Reworking a nanobody against a type VI secretion spike protein

The target is a VgrG3-like C-terminal domain-containing protein from Enterobacteriaceae, annotated as a type VI secretion system spike protein; the sequence used may be one domain of it. VgrG proteins sit at the tip of the needle-like machine that many bacteria use to inject toxins into neighboring cells.

Target sequence: MQFDKLVAHTLSETNVDIRYHSHTLNDVVWSTAVQHDHLNNMVINAIKTVGGDVSESKEYDRKLITAIYDGRGRKNDDGNLTYLSKNSKKVQDGVSGRFISEKKEALGRLKDESDY

The binder is a nanobody, numbered here straight along its chain rather than by an antibody scheme.

Starting binder: QVQLQESGGGLVQAGGSLRLSCAASERTFRDYSMGWFRQGPGKEREFAAAINRNGDLTYYADSVKGRFTISRDNDKNTVYLQMNSLKPDDTAVYYCAARKVGIPGRVSDPGSYDYWGQGTQVTVSS

This is the structural model for those sequences.
């Protein structure tokens, strides 16, 4: 439900149809939809950062996954996470560490994903 | 119902430039992403460029990247294709196409576009 809404919103705003992209990218978008439902522009903003592409290649998806996680972990000038700034510092530090770990895992999975 | 009219085609020497325009007859132009497709002699229609509803994301076929620039002016209901460093292989009829936002599929698939202009001929001499 949240995933389908995020995919449809992304498609409407950017023309990128996530369903044509790698399984790894689809899993990252699903995770983003579940965890950030009030911040559903993260995928759109990442696409705007990376730019449009029609190849649906692993290289494009690598850049997009990187941009998504960099966006989720972005900090304000005061050092608080942009999207979780009302949470305690301890919670924010834990979430930041998780995003770093998840980014590394996703990029490793993408590298190993079959092209078919 | 959207009506699209291309203009700006013509004959140009290799290395030259042309700017195509496509005027749309639609009040809700911002509800459409726009594309340029081309059909060379004896070839199937192929994707050249596309642009999202807001104009801040662009898409290009590899054959035109770095040479073509798509843009749009939502106040004038117009999309543009700036074509630089033209090659004889760019000779084609160029079609403007409109695709309502949210239609599933690829921006490069001509089958996902509902409305098409009549086309404008671009001929690049060697």
């Amino acid at each position: 439900m949240q995933f389908d809404k995020l995919v449809a919103h992304t498609l409407s705003e950017t023309n990128v149809d996530i369903r044509y992209h790698s399984h790894t990218l689809n899993d990252v978008v699903w995770s983003t939809a579940v965890q950030h439902d009030h911040l559903n522009n993260m995928v759109i903003n990442a696409i705007k950062t990376v730019g449009g592409d029609v190849s649906e290649s692993k290289e494009y998806d690598r850049k997009l996954i990187t941009a998504i996680y960099d966006g989720r972990g972005r900090k304000n000038d005061d050092g608080n996470l942009t999207y979780l700034s009302k949470n305690s510092k301890k919670v924010q530090d834990g979430v930041s560490g998780r995003f770093i770990s998840e980014k590394k895992e996703a990029l490793g999975r993408l590298k190993d994903e079959s092209d078919y | 119902q959207v009506q699209l009219q291309e203009s700006g085609g013509g004959l140009v020497q290799a290395g030259g430039s042309l700017r195509l325009s496509c005027a749309a007859s639609e009040r809700t132009f911002r509800d459409y992403s726009m594309g340029w497709f081309r059909q060379g002699p004896g070839k199937e229609r192929e994707f050249a460029a596309a642009i999202n509803r807001n104009g801040d994301l662009t898409y290009y076929a590899d054959s035109v990247k770095g040479r073509f620039t798509i843009s749009r002016d939502n106040d004038k209901n117009t999309v543009y294709l700036q074509m630089n460093s033209l090659k004889p292989d760019d000779t084609a009829v160029y079609y403007c196409a409109a695709r309502k936002v949210g239609i599933p599929g690829r921006v490069s698939d001509p089958g996902s576009y509902d409305y098409w202009g009549q086309g404008t001929q671009v001929t690049v001499s060697s």

Structures and binding changes alike are a computational model's predictions; nobody observed them in an experiment.

In the starting model, the nanobody sat on target helix residues L11 to T14, I47 and K48, and on the loops around N15 to Y20 and G51 to E56. CDR2 did much of the work. Binder N52, R53 and N54 hydrogen-bonded around target S12 and E13, with R53 also forming a salt bridge to E13. Binder D56 paired with target K48, L57 packed on T14, I47 and G51, and Y59 covered N15 and the G52–V54 loop. From CDR1, S33 hydrogen-bonded to N15. In CDR3, V101 met S12, V107 met N15, and R106 formed a salt bridge with E56. This was the first baseline.

The first candidate carried L to R at position 57 and R to D at position 99. L57 had packed on target T14, I47 and G51, while R99 only grazed N15. If this pair is introduced into the binder, predicted binding to the target will weaken greatly. The model could not place the variant reliably, so no new contacts can be read. A likely factor is the charged arginine replacing a greasy side chain beside I47. The baseline stayed.

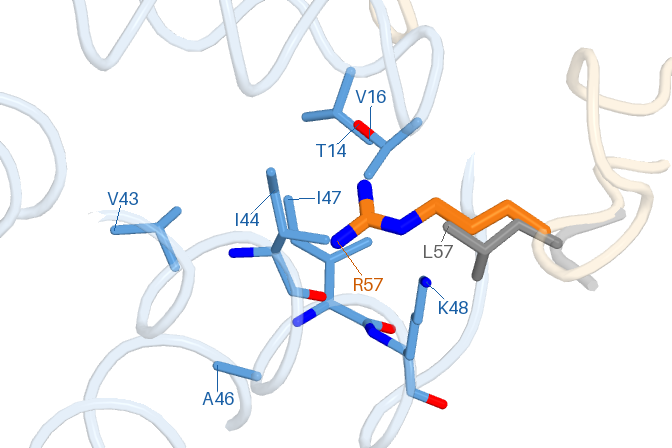
L to R at position 57, laid onto the earlier design's pose, with the old side chain gray, the new one orange and target residues including T14, I47 and K48 blue. Here and below, any dashes link polar atoms that lie close in one sampled model; the description keeps to bonds found in a majority of the models.

Position 57 came up again, now as L to Y, alongside V to L at position 101, where valine had packed on target S12. The binder with both substitutions should, by prediction, bind the target far less avidly than the baseline. Its pose was too uncertain to give contacts. Tyrosine is bulkier and more polar than leucine, which may suit the T14 and I47 surface poorly, but the change at 101 could also have contributed. The baseline was kept.

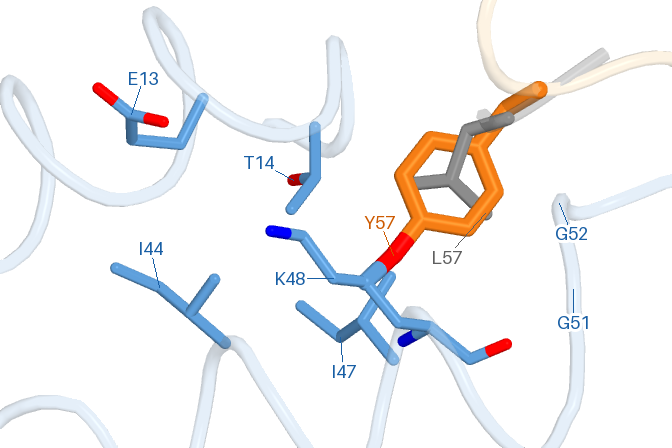
L to Y at position 57, near target T14, I47, K48 and G51.

Next came L to F at position 57, with G to N at position 102 and P to A at position 104. The glycine had lightly touched target L11 and S12, and the proline L11 and D17. If the binder undergoes these three changes, its complex with the target is predicted to form far less readily. Again there was no trustworthy placement. Phenylalanine is greasy like leucine but larger and flat, so shape may matter here; the trio cannot be untangled. The baseline was unchanged.

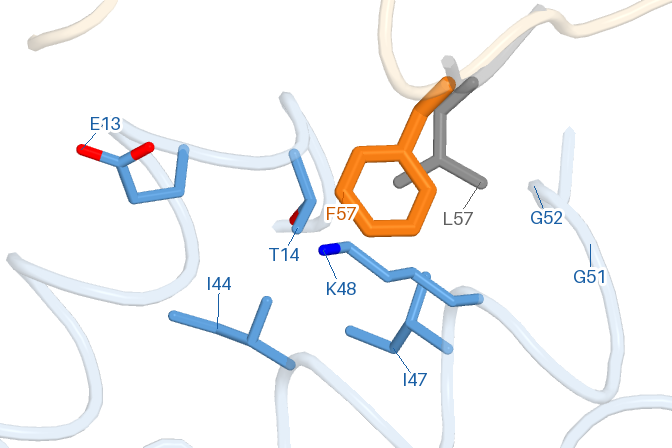
L to F at position 57, near target T14, I44, I47 and G51.

Another candidate combined Y to H at position 59, V to N at position 101 and G to W at position 102. Y59 had hydrogen-bonded to the backbone of target T14 and packed along N15, V16, G52, D53 and V54. V101 had packed on S12, and G102 brushed L11 and S12. Assessed together, these substitutions gave a binder predicted to underperform the baseline by a wide margin. The model settled on no dependable pose. Histidine offers a smaller aromatic surface than tyrosine, a plausible part of the loss. None of the three was carried forward.

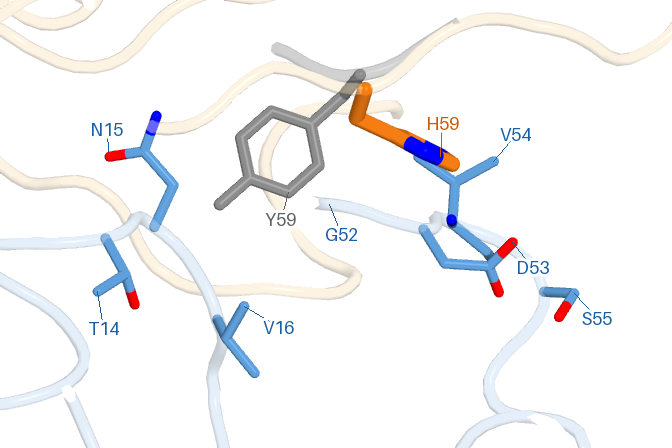
Y to H at position 59, laid onto the earlier design's pose, near target T14, N15, G52, D53 and V54.

The following candidate had R to Y at position 53 and I to V at position 103. R53 had hydrogen-bonded to target S12 and formed a salt bridge with E13; I103 made only slight contact with L11. If both are introduced into the binder, predicted binding to the target will weaken greatly. New contacts could not be assigned with confidence. Tyrosine has no positive charge to pair with E13, which probably hurt. The baseline held.

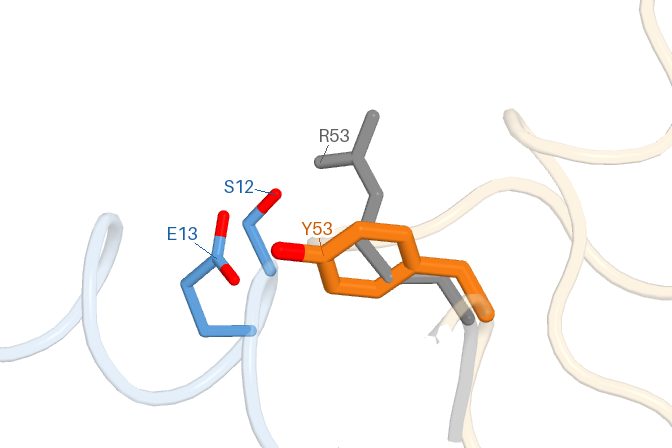
R to Y at position 53, laid onto the earlier design's pose, near target S12 and E13.

Then came D to S at position 56, G to V at position 102 and G to L at position 105. D56 had made a salt bridge with target K48, G102 had skimmed L11 and S12, and the backbone of G105 had hydrogen-bonded to D17. The binder with this trio should bind the target far less avidly than the baseline, the model predicted. It offered no firm pose. Serine cannot replace the charge pairing with K48, though the two bulkier CDR3 residues may share the blame. All three were dropped.

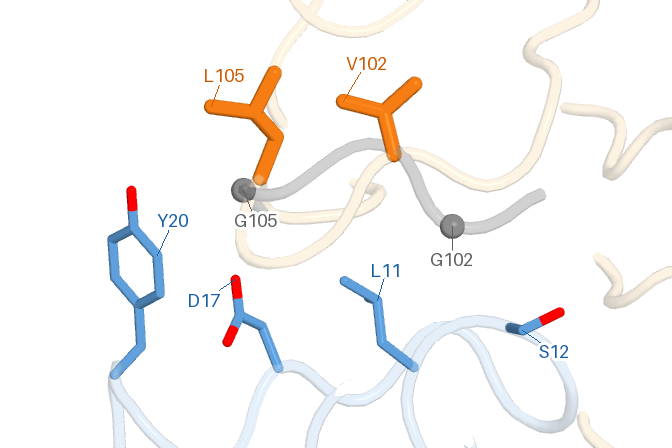
G to V at position 102 and G to L at position 105, laid onto the earlier design's pose, near target L11, S12, D17 and Y20.

L to F at position 57 returned, this time with V to I at position 107, where valine had packed on target N15. If the binder undergoes this pair of changes, its complex with the target is predicted to form far less readily. The placement was once more unreliable. As before, the larger, flat ring may fit poorly beside T14 and I47, but isoleucine at 107 was not tested separately. The baseline remained.

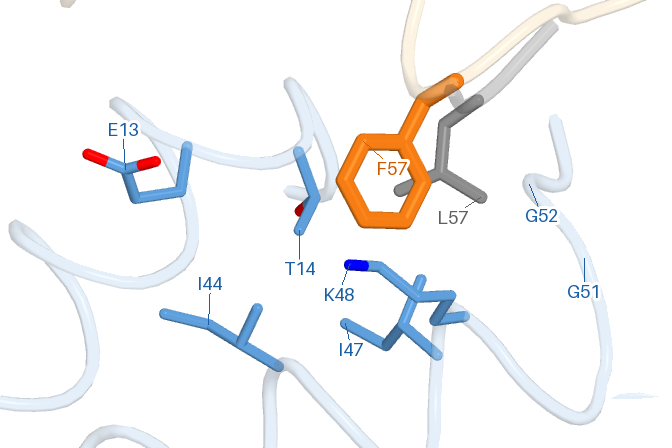
L to F at position 57, near target T14, I47, K48 and G51.

The next candidate joined L to V at position 57, Y to N at position 59 and R to D at position 106. Besides the contacts of L57 and Y59 already described, R106 had packed on target Y20 and E56 and formed a salt bridge with E56. Assessed as a set, the substitutions left the binder predicted to fall far short of the baseline. No contacts could be trusted. Aspartate puts a negative charge where a positive one had faced E56, and asparagine lacks an aromatic ring; either could have contributed. The set was discarded.

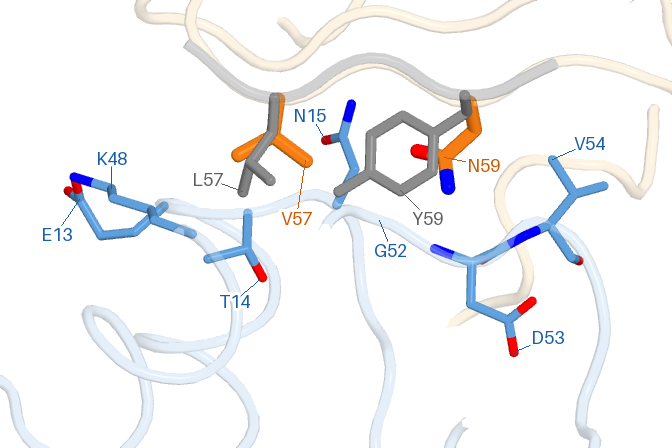
L to V at position 57 and Y to N at position 59, near target T14, N15, K48, D53 and V54.

Another trio was S to D at position 33, D to T at position 56 and G to I at position 102. S33 had hydrogen-bonded to target N15, D56 had paired with K48, and G102 had just reached L11 and S12. If these are introduced into the binder, predicted binding to the target will weaken greatly. The model gave no pose worth interpreting. Threonine, like serine, carries no charge for K48, the plainest likely cost. The baseline was retained.

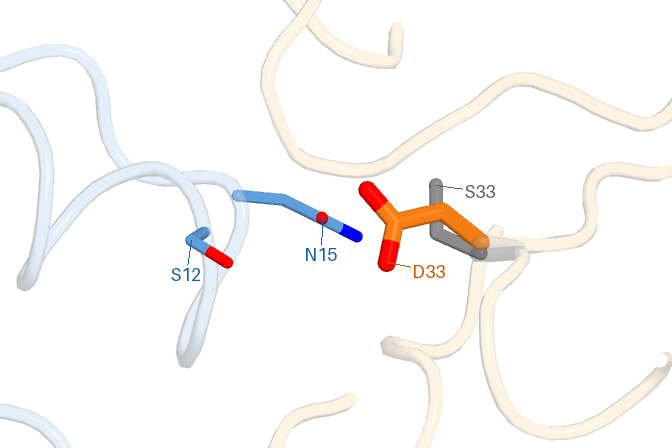
S to D at position 33, laid onto the earlier design's pose, near target S12 and N15.

Two neighboring CDR2 residues then changed together: L to I at position 57 and Y to W at position 59. The old leucine had packed on T14, I47 and G51, and the old tyrosine had spanned T14 to V16 and G52 to V54. The binder with this pair should bind the target more avidly than the baseline, according to the model. I57 packed on T14, I47 and K48, while W59 packed on T14, N15, G52, D53 and V54 but lost tyrosine's hydrogen bond to T14's backbone. Tryptophan's large aromatic surface may have compensated, though the pair was not separated. Both substitutions were carried forward into a new baseline.

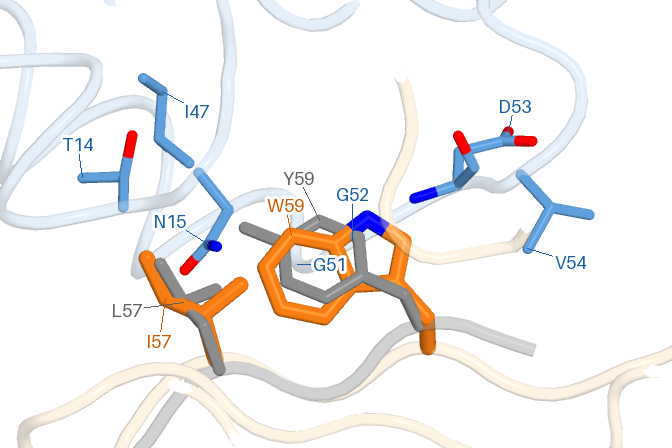
L to I at position 57 and Y to W at position 59, near target T14, N15, I47, G52 and V54.

On that baseline, N to T at position 52 was combined with D to W at position 56. N52 had hydrogen-bonded to the backbone of target E13 and packed on T14; D56 had kept its salt bridge with K48. If the binder undergoes both changes, its complex with the target is predicted to form less readily, a plain loss. T52 kept only its packing on T14. W56 packed on E13, I44 and K48, but the salt bridge was gone, and nearby R53 lost its hydrogen bond to S12 and its packing on E13. Added aromatic surface apparently did not repay the lost polar and charged contacts. The baseline stood.

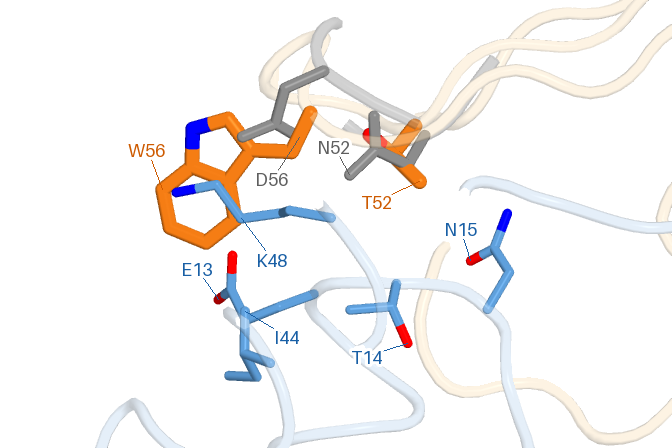
N to T at position 52 and D to W at position 56, near target E13, T14, I44 and K48.

The next candidate held T to A at position 58, I to Q at position 103 and G to E at position 105. T58 had shared a backbone-to-backbone hydrogen bond with target G52, I103 had slight contact with L11, and G105 was near N15 and D17. Assessed together, these substitutions gave a binder predicted to outperform the baseline. A58 kept the backbone bond, Q103 still only grazed L11, E105 had no steady contact, and N52 lost its packing on T14. These contacts do not explain the gain. All three substitutions joined the baseline.

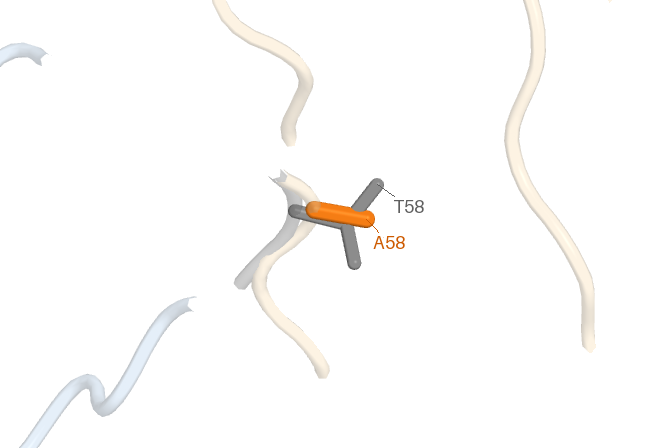
T to A at position 58, with no target residue close enough to be drawn.

A further trio was N to F at position 54, A to T at position 58 and P to S at position 104. N54 had hydrogen-bonded to target E13, A58 had held the backbone bond to G52, and P104 now packed on D17 and Y20. If these are introduced into the binder, predicted binding to the target will weaken greatly. No pose was clear enough to read. Phenylalanine cannot make a side-chain hydrogen bond to E13, a reasonable suspect among three. The baseline did not change.

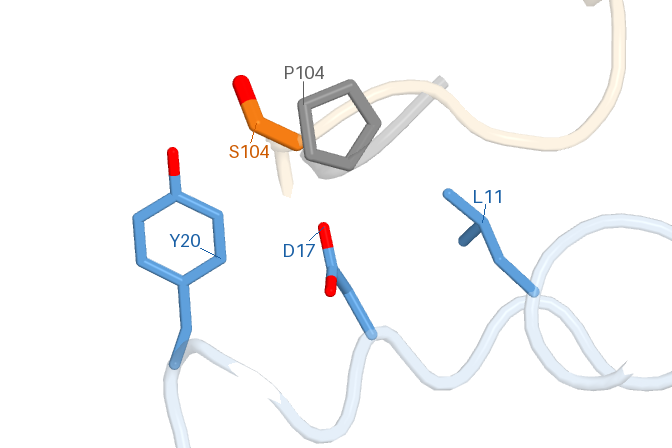
P to S at position 104, laid onto the earlier design's pose, near target L11, D17 and Y20.

Next, A to L at position 58 was paired with W to Y at position 59. A58 had its backbone bond to G52, and W59 packed on T14, N15, G52, D53 and V54. The binder with both should bind the target far less avidly than the baseline, by the model's estimate. L58 kept the backbone bond, and Y59 regained its hydrogen bond to T14's backbone, yet R106 lost one to the backbone of S55. Tyrosine's smaller aromatic surface may explain part of the drop, but leucine's added bulk at 58 is equally open to suspicion. Neither was kept.

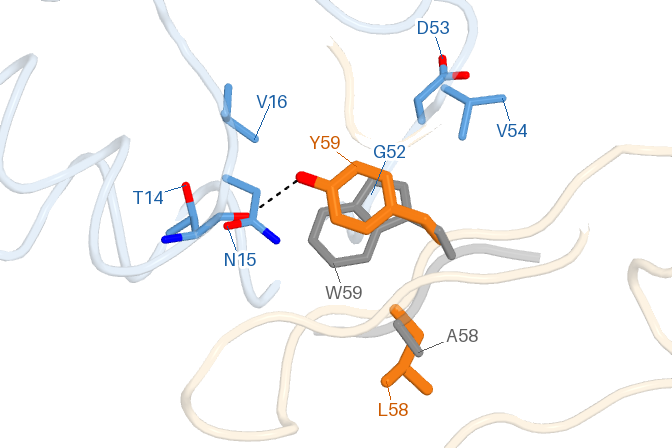
A to L at position 58 and W to Y at position 59, near target T14, N15, G52, D53 and V54.

Another candidate had R to K at position 99 and S to T at position 108. R99 had touched target N15 only lightly, and S108 did the same with V54. If the binder undergoes this pair of changes, its complex with the target is predicted to form about as readily. K99 was as peripheral as arginine, which shares its positive charge. T108 packed on V54, but F47 lost its packing there and I57 its packing on I47, so the contact gains and losses may roughly cancel. The baseline was left as it was.

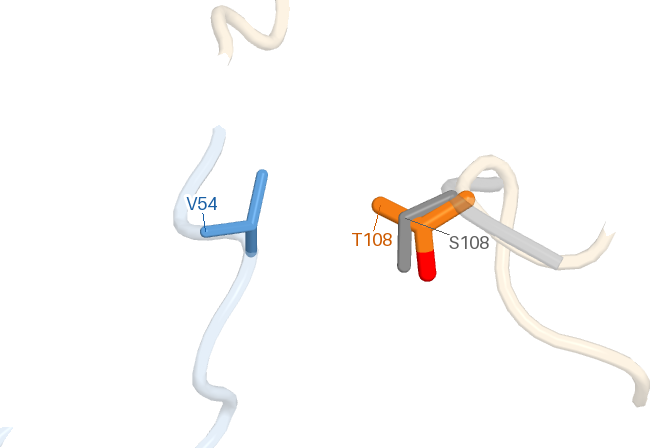
S to T at position 108, near target V54.

The overall best was therefore the baseline carrying I57, A58, W59, Q103 and E105. It was predicted to bind far better than the starting design, with moderate confidence in its interface.

Best design: QVQLQESGGGLVQAGGSLRLSCAASERTFRDYSMGWFRQGPGKEREFAAAINRNGDIAWYADSVKGRFTISRDNDKNTVYLQMNSLKPDDTAVYYCAARKVGQPERVSDPGSYDYWGQGTQVTVSS

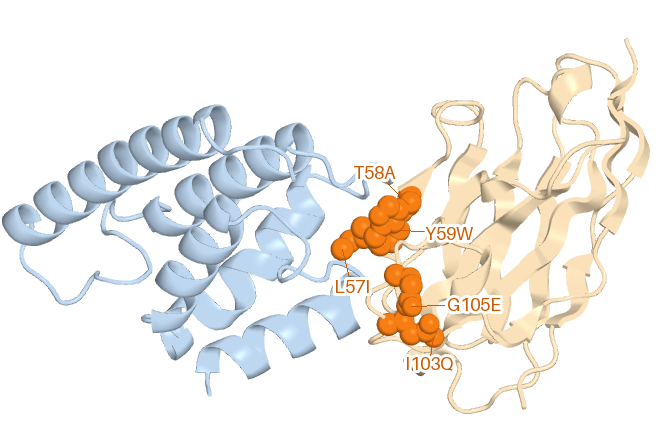
The whole final complex, with the target pale blue, the binder pale orange and the side chains that differ from the start shown as orange spheres.

What does this target want from a binder? The predictions favor a CDR2 that matches charge with charge. Arginine at 53 faces E13 and aspartate at 56 faces K48; every candidate that replaced either was predicted to lose, always with other changes present. Asparagines at 52 and 54 supply hydrogen bonds around E13, and their replacements also fared poorly in company.

Position 59 favors a broad aromatic side chain over N15 and the G52–V54 loop, with tryptophan in both improved designs. Position 57 appears to want a compact greasy side chain: isoleucine worked beside W59, while arginine, tyrosine and phenylalanine all came with large losses. Valine did too, but alongside two other disruptive changes, so it remains unresolved. At 58, alanine is favored, and the backbone bond to G52 survived even in a losing design, so that bond alone is not enough.

In CDR3, a positive charge at 106 suits the region near E56, and the predictions give no support for replacing G102, V101 or P104, though none was tested alone. Positions 99 and 108 tolerated conservative swaps. The main things to avoid are stripping charges from the E13 and K48 pairings, putting a negative charge opposite E56, and trading established polar contacts for aromatic bulk.